Designing an antibody Fv against a DegV family protein

How does an antibody hold on to a surface where a small hydrophobic patch lies among charged side chains and exposed loop backbone? That is the problem at this site on our target, an EDD domain protein of the DegV family from Bacilli. Any polar group the binder covers gives up water and needs a partner in return.

Here is the target: MKKIKIVTDSSAQLTIDEINKYDIHIVPLSITFSDKTYTDGVDISREDFVKKMLSADELPKTSQPSIGLFEDVFKDLASDGSHILGIFLTQSLSGTISAAKQAADLLNLGDNITIIDSGLTDRALGLQVLAAAKDLISGKTLQEITLHIEAIKKNTAFRDDGF

And here is the starting Fv: VH: EVQLAESGGGLVQPGGSLRLSCAASGFKLEDYSMHWVRQVTGNGLEWVSTIGTGGYIRYSDSVKGRFTVSRENAKNALFLQINGLRAGDTAVYYCARSNDGRDSAMHLWGRGTLVTVSS VL: DIQMTQSPSSLSASLGDRVTITCRASQTVSNKLNWYQQKPGKAPKLLIYGASKPEIGVPSRFSGSGSGTDFTLTISSLQPEDFATYYCQQGREITHNTFGQGTRLEIK

Here is the predicted structure of the unmutated complex.
């Protein structure tokens, strides 16, 4: 059985404790202020982000990670023969899924990667990723994990708040 | 007082392992990007690994698959598990902090810990 | 990978000289280029970040310039404490934080 490594994007807002506990891998989104682009959580500090937001003419824009960034992350994850399970923010909001698929194609990963459109973002995506990680630790198959992710996607899309 | 202190270096046989630690004082390590950088005596600096505040991790090609960086917020510490050691891994290992208002620059460094791989 | 090449690899100079060290990237790094000074037995010390921004406490004789692929560190009037090894480091490619090979500056 190949080891499965779970990867998601920084919009999932997982804590470092959650990442460590479940060995989850993060691909950071890009953040653009005016004409300068940063990598979320890498080359822009929380303090600088707030300062730039207060002084910016426009609100910051987020965008998908570059294809090159996905290539580097996927190459590392696959280097020991592991299967990559990628669960990323909804393609209705971002080109992240498309960039991930292009990187997988450039690396000729074939059947060694599964890329899932979560249909979610933010902490909802994070909770979906954690559910997949718990399934993995409990010994569930990739197919079982995929079905669970789809069930969460459908339930979250139709859930009412209060009741 | 803001500082970094590395430990865990030592003498090890080829193929062996060590766990390097980097303790942060005077700031929360979780708020910054952290790096491992090594230097062979008399040679240049070589970037080894980076971990971002959101858990993004990268490794240099020379260490991929053998080294694992991690951060434990409860201990306010950065770690580097170094496995499958080779003669070429003999170096002083520094930890460094970036993402502190100076873009990508590594402003704060520890004093380093020496790893020696005997043949 | 972005490769960083420094020139020269070593340099001898006299006190009061104007010294120029160059750093060339194999691909554009925009202005994400940092300079460090390292003395024997010590950790590196940040001098210049963002190609041209001096770190707090760095003497005004140190200046950085350039963008894209070609960068320069200049010491306008060499002082005794400036004899050290200098490294450039690119921060554009977050997947590989590469350093130049270093330039050793010695007294003539």
């Amino acid at each position: 059985m190949k080891k499965i490594k779970i990867v998601t994007d920084s919009s999932a807002q997982l804590t470092i404790d959650e990442i460590n506990k479940y060995d989850i891998h993060i691909v950071p989104l890009s953040i653009t202020f005016s004409d300068k682009t940063y990598t979320d959580g890498v080359d822009i500090s929380r303090e600088d982000f707030v300062k730039k937001m207060l002084s910016a003419d426009e609100l910051p824009k987020t965008s998908q990670p570059s294809i090159g960034l996905f290539e580097d992350v996927f190459k590392d994850l696959a280097s020991d023969g592991s299967h990559i399970l990628g669960i990323f923010l909804t393609q209705s909001l971002s080109g992240t899924i498309s960039a991930a698929k292009q990187a997988a194609d450039l690396l000729n990963l074939g059947d060694n990667i599964t890329i899932i459109d979560s249909g979610l973002t933010d902490r909802a995506l994070g909770l979906q990723v954690l559910a997949a990680a718990k399934d993995l630790i409990s010994g569930k198959t990739l197919q079982e994990i995929t079905l669970h992710i789809e069930a969460i996607k459908k339930n979250t899309a139709f859930r009412d708040d209060g009741f | 007082e803001v500082q970094l202190a590395e430990s865990g270096g030592g003498l090890v046989q080829p193929g062996g392992s060590l766990r390097l630690s980097c303790a942060a004082s005077g700031f929360k390590l979780e708020d910054y990007s952290m790096h491992w950088v090594r230097q062979v005596t008399g040679n240049g600096l070589e970037w080894v690994s980076t971990i971002g505040t959101g858990g993004y991790i990268r490794y240099s090609d020379s260490v991929k698959g053998r080294f694992t960086v991690s951060r434990e917020n409860a201990k306010n510490a950065l770690f580097l598990q170094i496995n499958g050691l080779r003669a070429g891994d003999t170096a002083v290992y520094y930890c460094a902090r970036s993402n502190d208002g100076r873009d990508s620059a590594m402003h704060l460094w520890g004093r380093g810990t020496l790893v020696t791989v005997s043949s | 990978d972005i490769q960083m090449t420094q020139s020269p690899s070593s340099l001898s100079a006299s006190l009061g000289d104007r010294v120029t060290i160059t750093c060339r990237a194999s691909q554009t790094v925009s202005n994400k280029l940092n300079w460090y000074q390292q003395k024997p037995g010590k950790a590196p010390k940040l001098l210049i970040y963002g190609a041209s921004k001096p770190e707090i406490g760095v003497p005004s004789r140190f200046s950085g310039s350039g963008s894209g692929t070609d960068f320069t560190l200049t010491i306008s009037s060499l002082q005794p404490e400036d004899f050290a090894t200098y490294y450039c480091q690119q921060g554009r490619e977050i997947t590989h934080n590469t350093f130049g090979q270093g330039t050793r500056l010695e007294i003539k």

Every structure and binding effect described here is a computational prediction, not a measurement. Numbering runs sequentially along each chain. I label binder residues heavy-chain or light-chain, and the partners they touch belong to the target. Each round mutates the best design so far, which I call the reference.

1. With heavy-chain S33→N/light-chain K32→P applied, predicted binding is sharply reduced. In the reference, the CDR-H1 serine hydrogen-bonds to the backbone of target G41 and V42, while the CDR-L1 lysine bonds to the T37 backbone and pairs with D43. The variant has no reliable pose, and we cannot say which mutation is responsible.

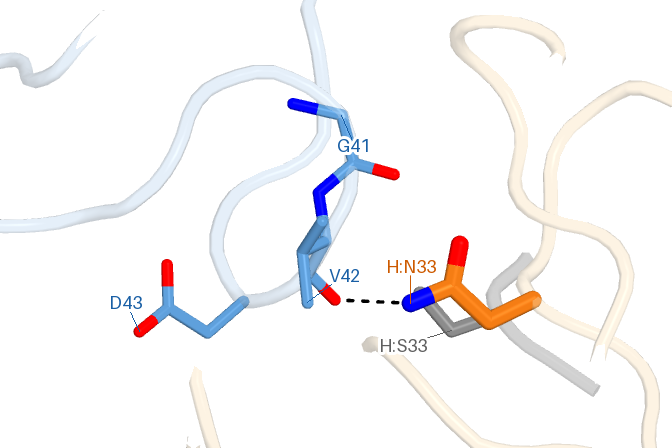
Heavy-chain S33→N beside target G41, V42 and D43, with the old side chain gray, the new one orange and target residues blue. Only one of the repeated predictions is pictured each time, with dashes for its possible hydrogen bonds; the description keeps to bonds found in a majority of the models.

2. Next comes heavy-chain Y56→V, and the result is a far looser predicted binder. This CDR-H2 tyrosine rests against target P28, V42 and L69, the hydrophobic patch. Valine is probably too short to cover it, though the variant cannot be placed with confidence.

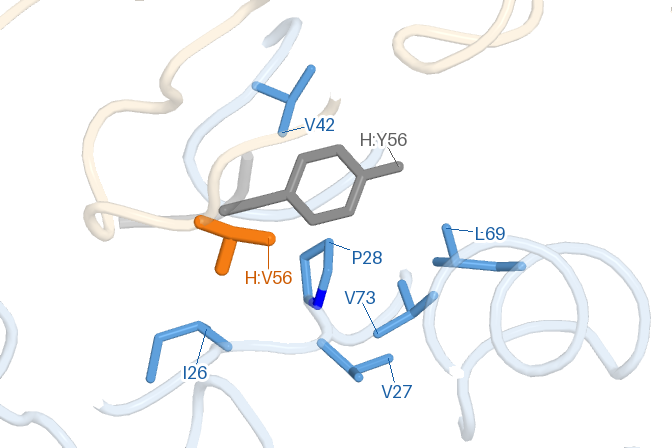
Heavy-chain Y56→V, laid onto the reference pose, with target P28, V42 and L69.

3. What heavy-chain T53→W does, basically, is boost predicted binding. This CDR-H2 position keeps its backbone hydrogen bond to target G41, while tryptophan trades threonine's other bond there for one to the I44 backbone and lies against G41, S45 and R46. Heavy-chain G54 also gains a backbone bond to G41. The broader contact plausibly outweighs some losses at heavy-chain S33 and N99, and this becomes the reference.

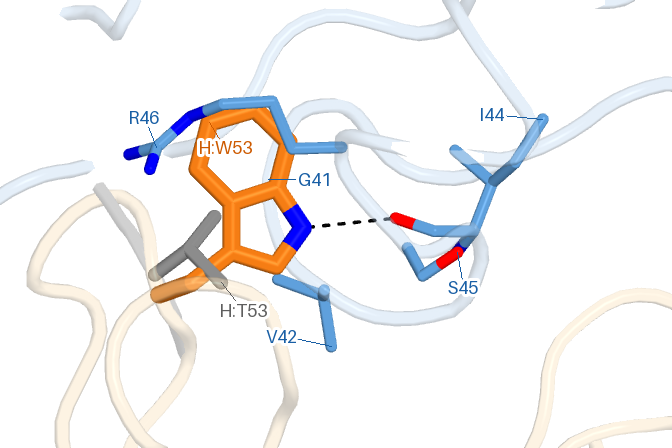
Heavy-chain T53→W with target G41, I44, S45 and R46.

4. For this binder, heavy-chain G54→K is predicted to hinder binding severely. The CDR-H2 glycine makes that new backbone bond to target G41, and with lysine no dependable pose emerges. Perhaps the loop, sitting as it does, cannot accommodate a side chain.

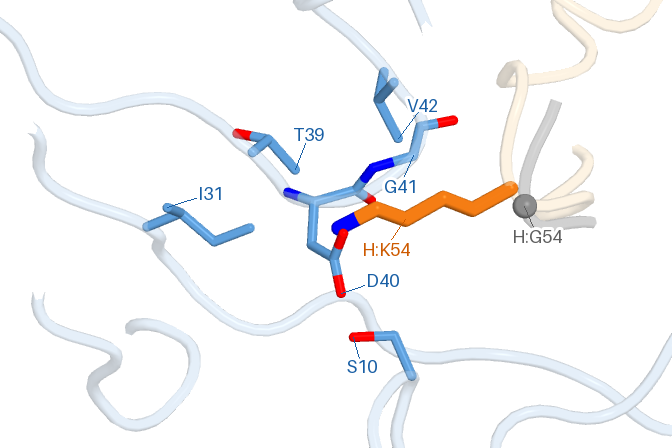
Heavy-chain G54→K, laid onto the reference pose, with target D40, G41 and V42.

5. Should the binder carry heavy-chain Y56→F, its computed affinity rises. The ring still meets target P28, V42 and L69, giving up only a contact with V73. Removing the hydroxyl probably spares the cost of burying a polar group in greasy surroundings. We carry phenylalanine forward.

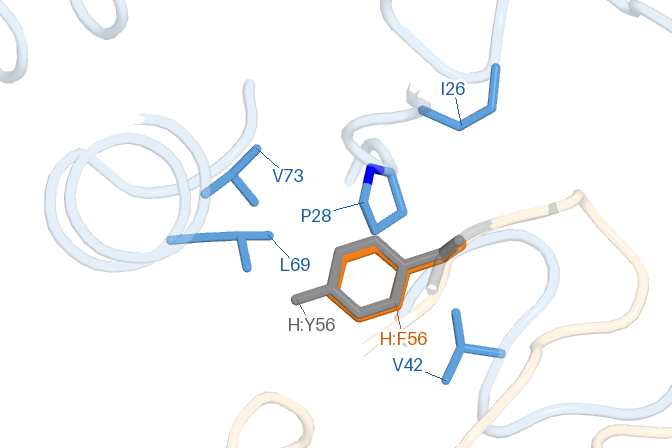
Heavy-chain Y56→F with target P28, V42, L69 and V73.

6. Heavy-chain D31→N is expected to leave affinity about intact. In CDR-H1, a salt bridge to target R46 becomes a hydrogen bond, while the packing and backbone bond remain. The charge itself seems dispensable, but without a gain the reference keeps aspartate.

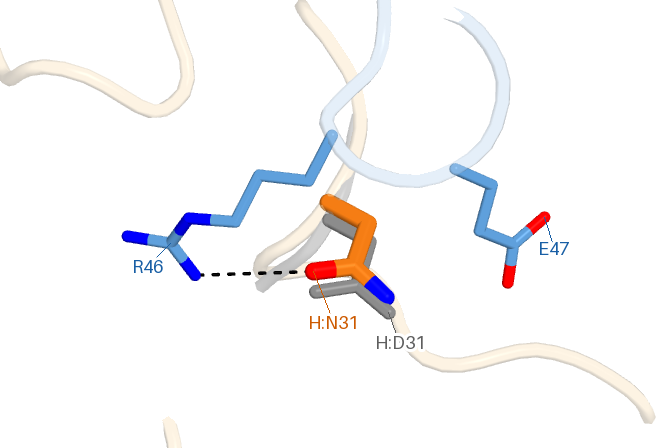
Heavy-chain D31→N with target R46 and E47.

7. With heavy-chain N99→I applied, modelled binding is reduced. The CDR-H3 asparagine lies along target D43, I44 and S45, hydrogen-bonding to V42 and S45. Isoleucine keeps no stable contact, which suggests that a branched hydrocarbon fits poorly against this polar stretch.

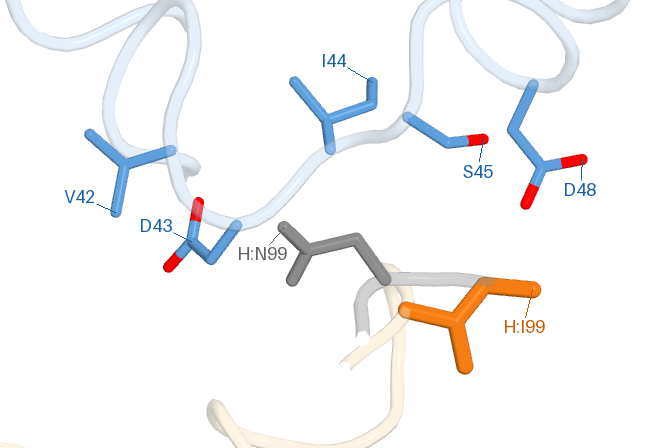
Heavy-chain N99→I with target V42, D43, I44 and S45.

8. Now it is heavy-chain E30→Y/light-chain T95→R under evaluation, and the binder is predicted to be much looser. The CDR-H1 glutamate only grazes target R46, and the CDR-L3 threonine sits against D72. Arginine near aspartate sounds attractive, but there is no trustworthy pose, and the contacts do not explain the loss.

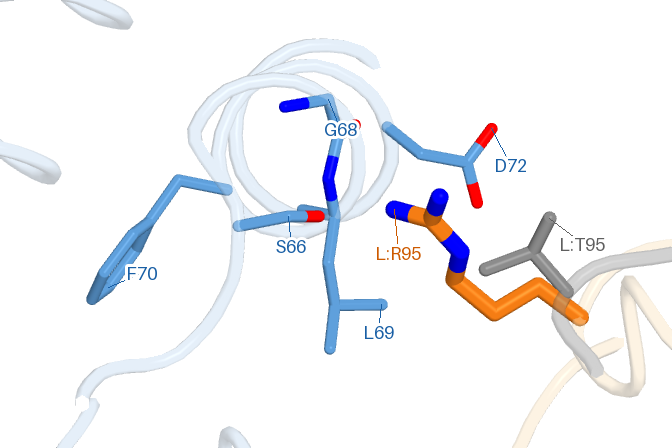
Light-chain T95→R, laid onto the reference pose, with target L69 and D72.

9. What heavy-chain F56→I does is cut predicted binding drastically. Isoleucine is hydrophobic too, yet the variant finds no convincing pose. The patch at target P28, V42 and L69 apparently needs the shape of a ring as well as its greasiness.

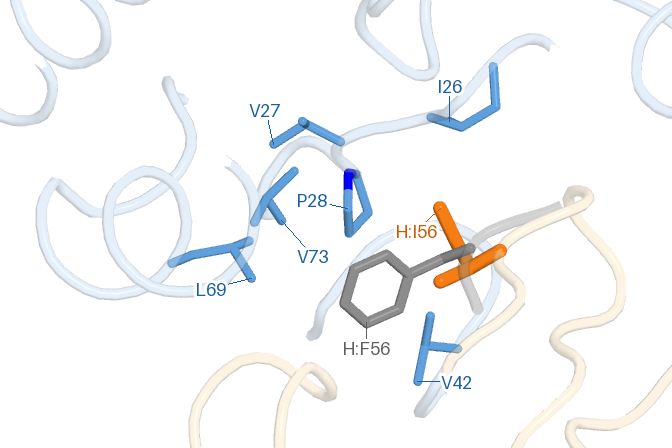
Heavy-chain F56→I with target P28, V42 and L69.

10. For this binder, heavy-chain S33→A/N99→S helps predicted binding. Alanine packs against target V42, where serine made a hydrogen bond to the backbone. The new CDR-H3 serine drops some of asparagine's contacts but retains D43, I44 and the backbone bond to S45. Meanwhile, heavy-chain G54 loses its bond to G41, and two like-charge pairings disappear: heavy-chain D100 with target D48, and light-chain K53 with target K36. Less repulsion may contribute, though neither mutation can take sole credit. Both enter the reference.

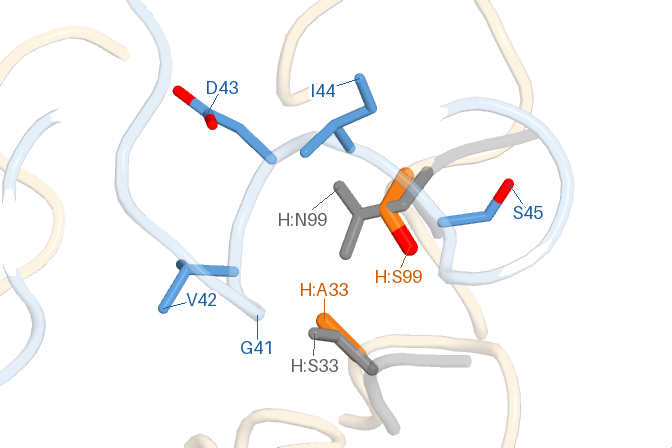
Heavy-chain S33→A/N99→S with target V42, D43, I44 and S45.

11. Should the binder carry heavy-chain F56→L, its expected affinity falls steeply. Leucine still touches target P28 and V42 but misses L69. Taken with valine and isoleucine, this suggests that spanning the patch takes an aromatic ring.

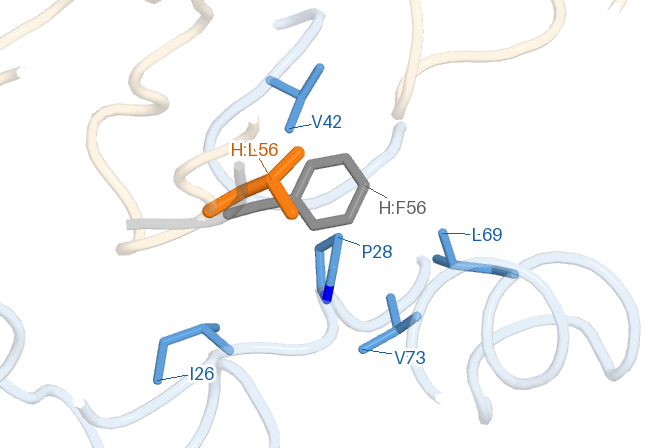
Heavy-chain F56→L with target P28, V42 and L69.

12. Heavy-chain S99→G is expected to leave affinity roughly unchanged. Glycine gives up packing against target D43 and I44, but keeps the backbone bond to S45 and adds another, while heavy-chain G101 gains one to D48. These changes may cancel out, and serine stays.

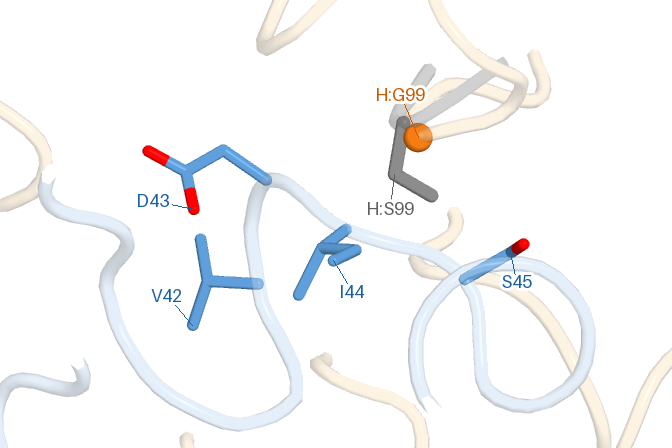
Heavy-chain S99→G with target D43, I44 and S45.

13. With heavy-chain D31→G/G55→D applied, computed binding is greatly reduced. Glycine retains only the backbone bond to target R46, although heavy-chain E30 takes over the salt bridge. The new CDR-H2 aspartate presses against target I19 and I26, which glycine merely brushed, and heavy-chain F56 loses L69. A charge against hydrocarbon is a likely cost, but the two effects are not separated.

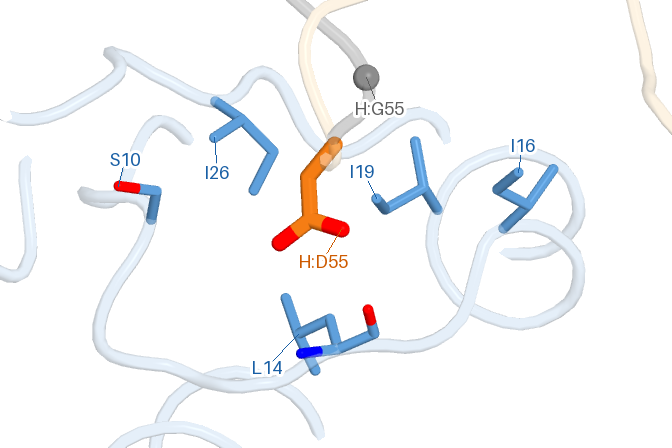
Heavy-chain G55→D with target I16, I19 and I26.

14. Here we evaluate heavy-chain G52→Y/light-chain T95→I, and get a far looser predicted binder. In CDR-H2, a glycine that skims target G41 becomes a tyrosine against V42, while isoleucine adds L69 to the D72 contact. However, heavy-chain Y32, A33 and S99 lose their packing with S45, V42 and D43, respectively. The added bulk may be displacing its neighbours.

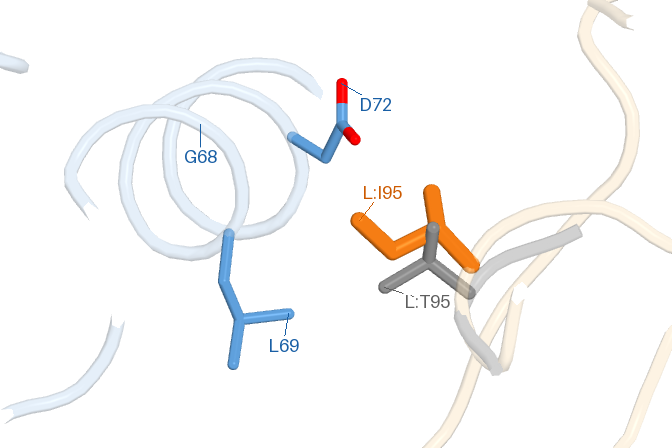
Light-chain T95→I with target G68, L69 and D72.

15. What light-chain T95→S does, basically, is leave predicted binding as it was. Serine stays against target D72 and adds a hydrogen bond to it, and heavy-chain N73 picks up I16. Threonine's methyl seems to matter little, and the reference stands.

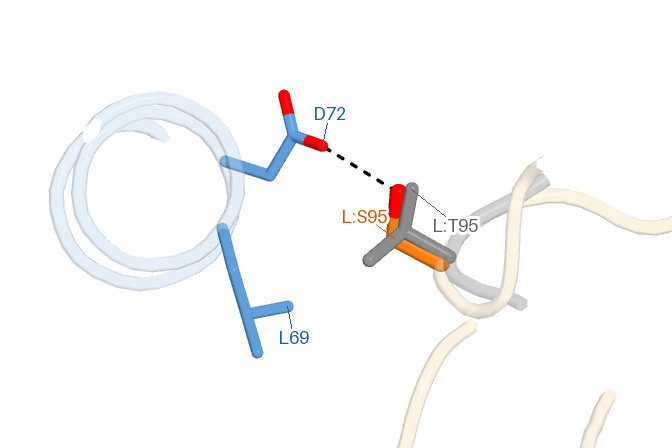
Light-chain T95→S with target L69 and D72.

16. For this binder, heavy-chain Y32→F/D103→G hinders modelled binding. The CDR-H1 ring meets target S45 with or without its hydroxyl. In CDR-H3, glycine forfeits the salt bridge to K36 and scarcely reaches D43. That lost pair is the likelier cause, although it is not tested alone.

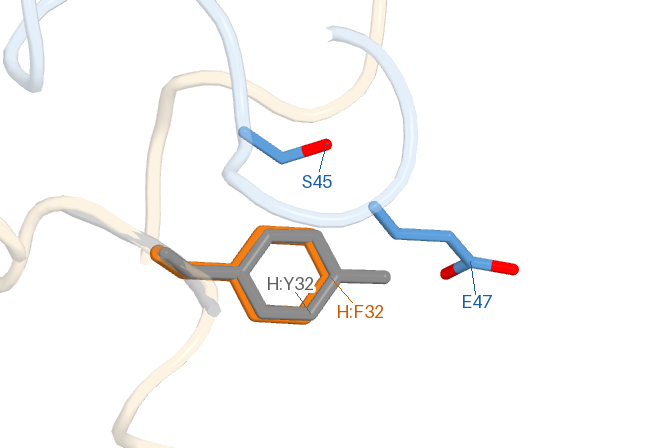
Heavy-chain Y32→F with target S45 and E47.

17. Should the binder now carry heavy-chain G54→K, its predicted affinity rises. By this point the glycine only brushes target I16, I19, I26 and G41, whereas lysine lies against D40 and G41 and forms a salt bridge with D40. Why the contrast with round 4? The reference has since acquired heavy-chain S33→A/Y56→F/N99→S, and the glycine's backbone bond is already gone, so the loop may now have room. We keep the lysine.

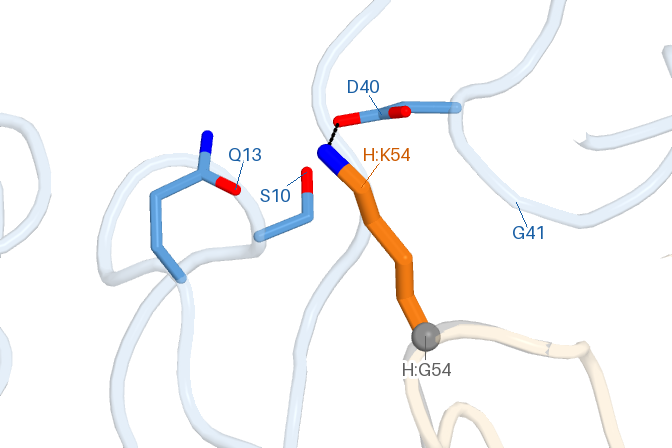
Heavy-chain G54→K with target Q13, D40 and G41.

The best design overall therefore carries heavy-chain S33→A/T53→W/G54→K/Y56→F/N99→S. Its interface is confidently modelled, and it is predicted to bind far better than the start.

Here is its sequence: VH: EVQLAESGGGLVQPGGSLRLSCAASGFKLEDYAMHWVRQVTGNGLEWVSTIGWKGFIRYSDSVKGRFTVSRENAKNALFLQINGLRAGDTAVYYCARSSDGRDSAMHLWGRGTLVTVSS VL: DIQMTQSPSSLSASLGDRVTITCRASQTVSNKLNWYQQKPGKAPKLLIYGASKPEIGVPSRFSGSGSGTDFTLTISSLQPEDFATYYCQQGREITHNTFGQGTRLEIK

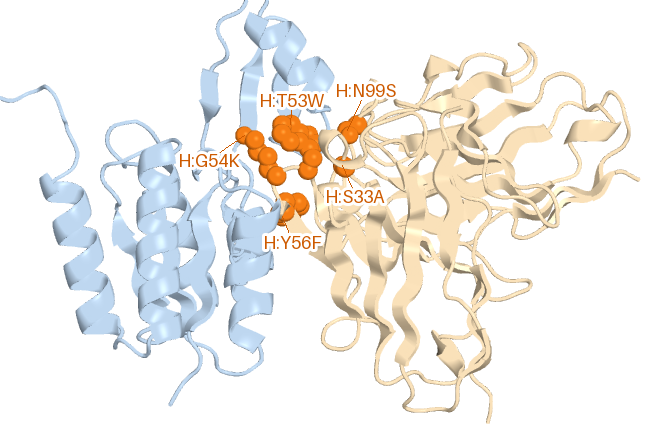
The whole final complex, with the target pale blue, the binder pale orange and side chains that differ from the start as orange spheres.

So what does this target want? The predictions favor an interface centred on CDR-H2: tryptophan at heavy-chain 53 along the target loop, phenylalanine at 56 across the hydrophobic patch and, with the other mutations in place, lysine at 54 facing target D40. They favor small residues at heavy-chain 33 and 99, with alanine and serine succeeding together. Around the edge, the best design keeps a polar partner for target R46 at heavy-chain 31, an aspartate at heavy-chain 103 for target K36, and a small hydroxyl-bearing residue at light-chain 95.

The predictions disfavor aliphatic substitutes for the ring at heavy-chain 56, and isoleucine at 99. Less certainly, since these come from paired mutations, they warn against bulk at heavy-chain 52, an acid at 55 and losing the salt bridge at 103. Each preference depends on its surroundings, so a rejected mutation can deserve another look once its neighbours change.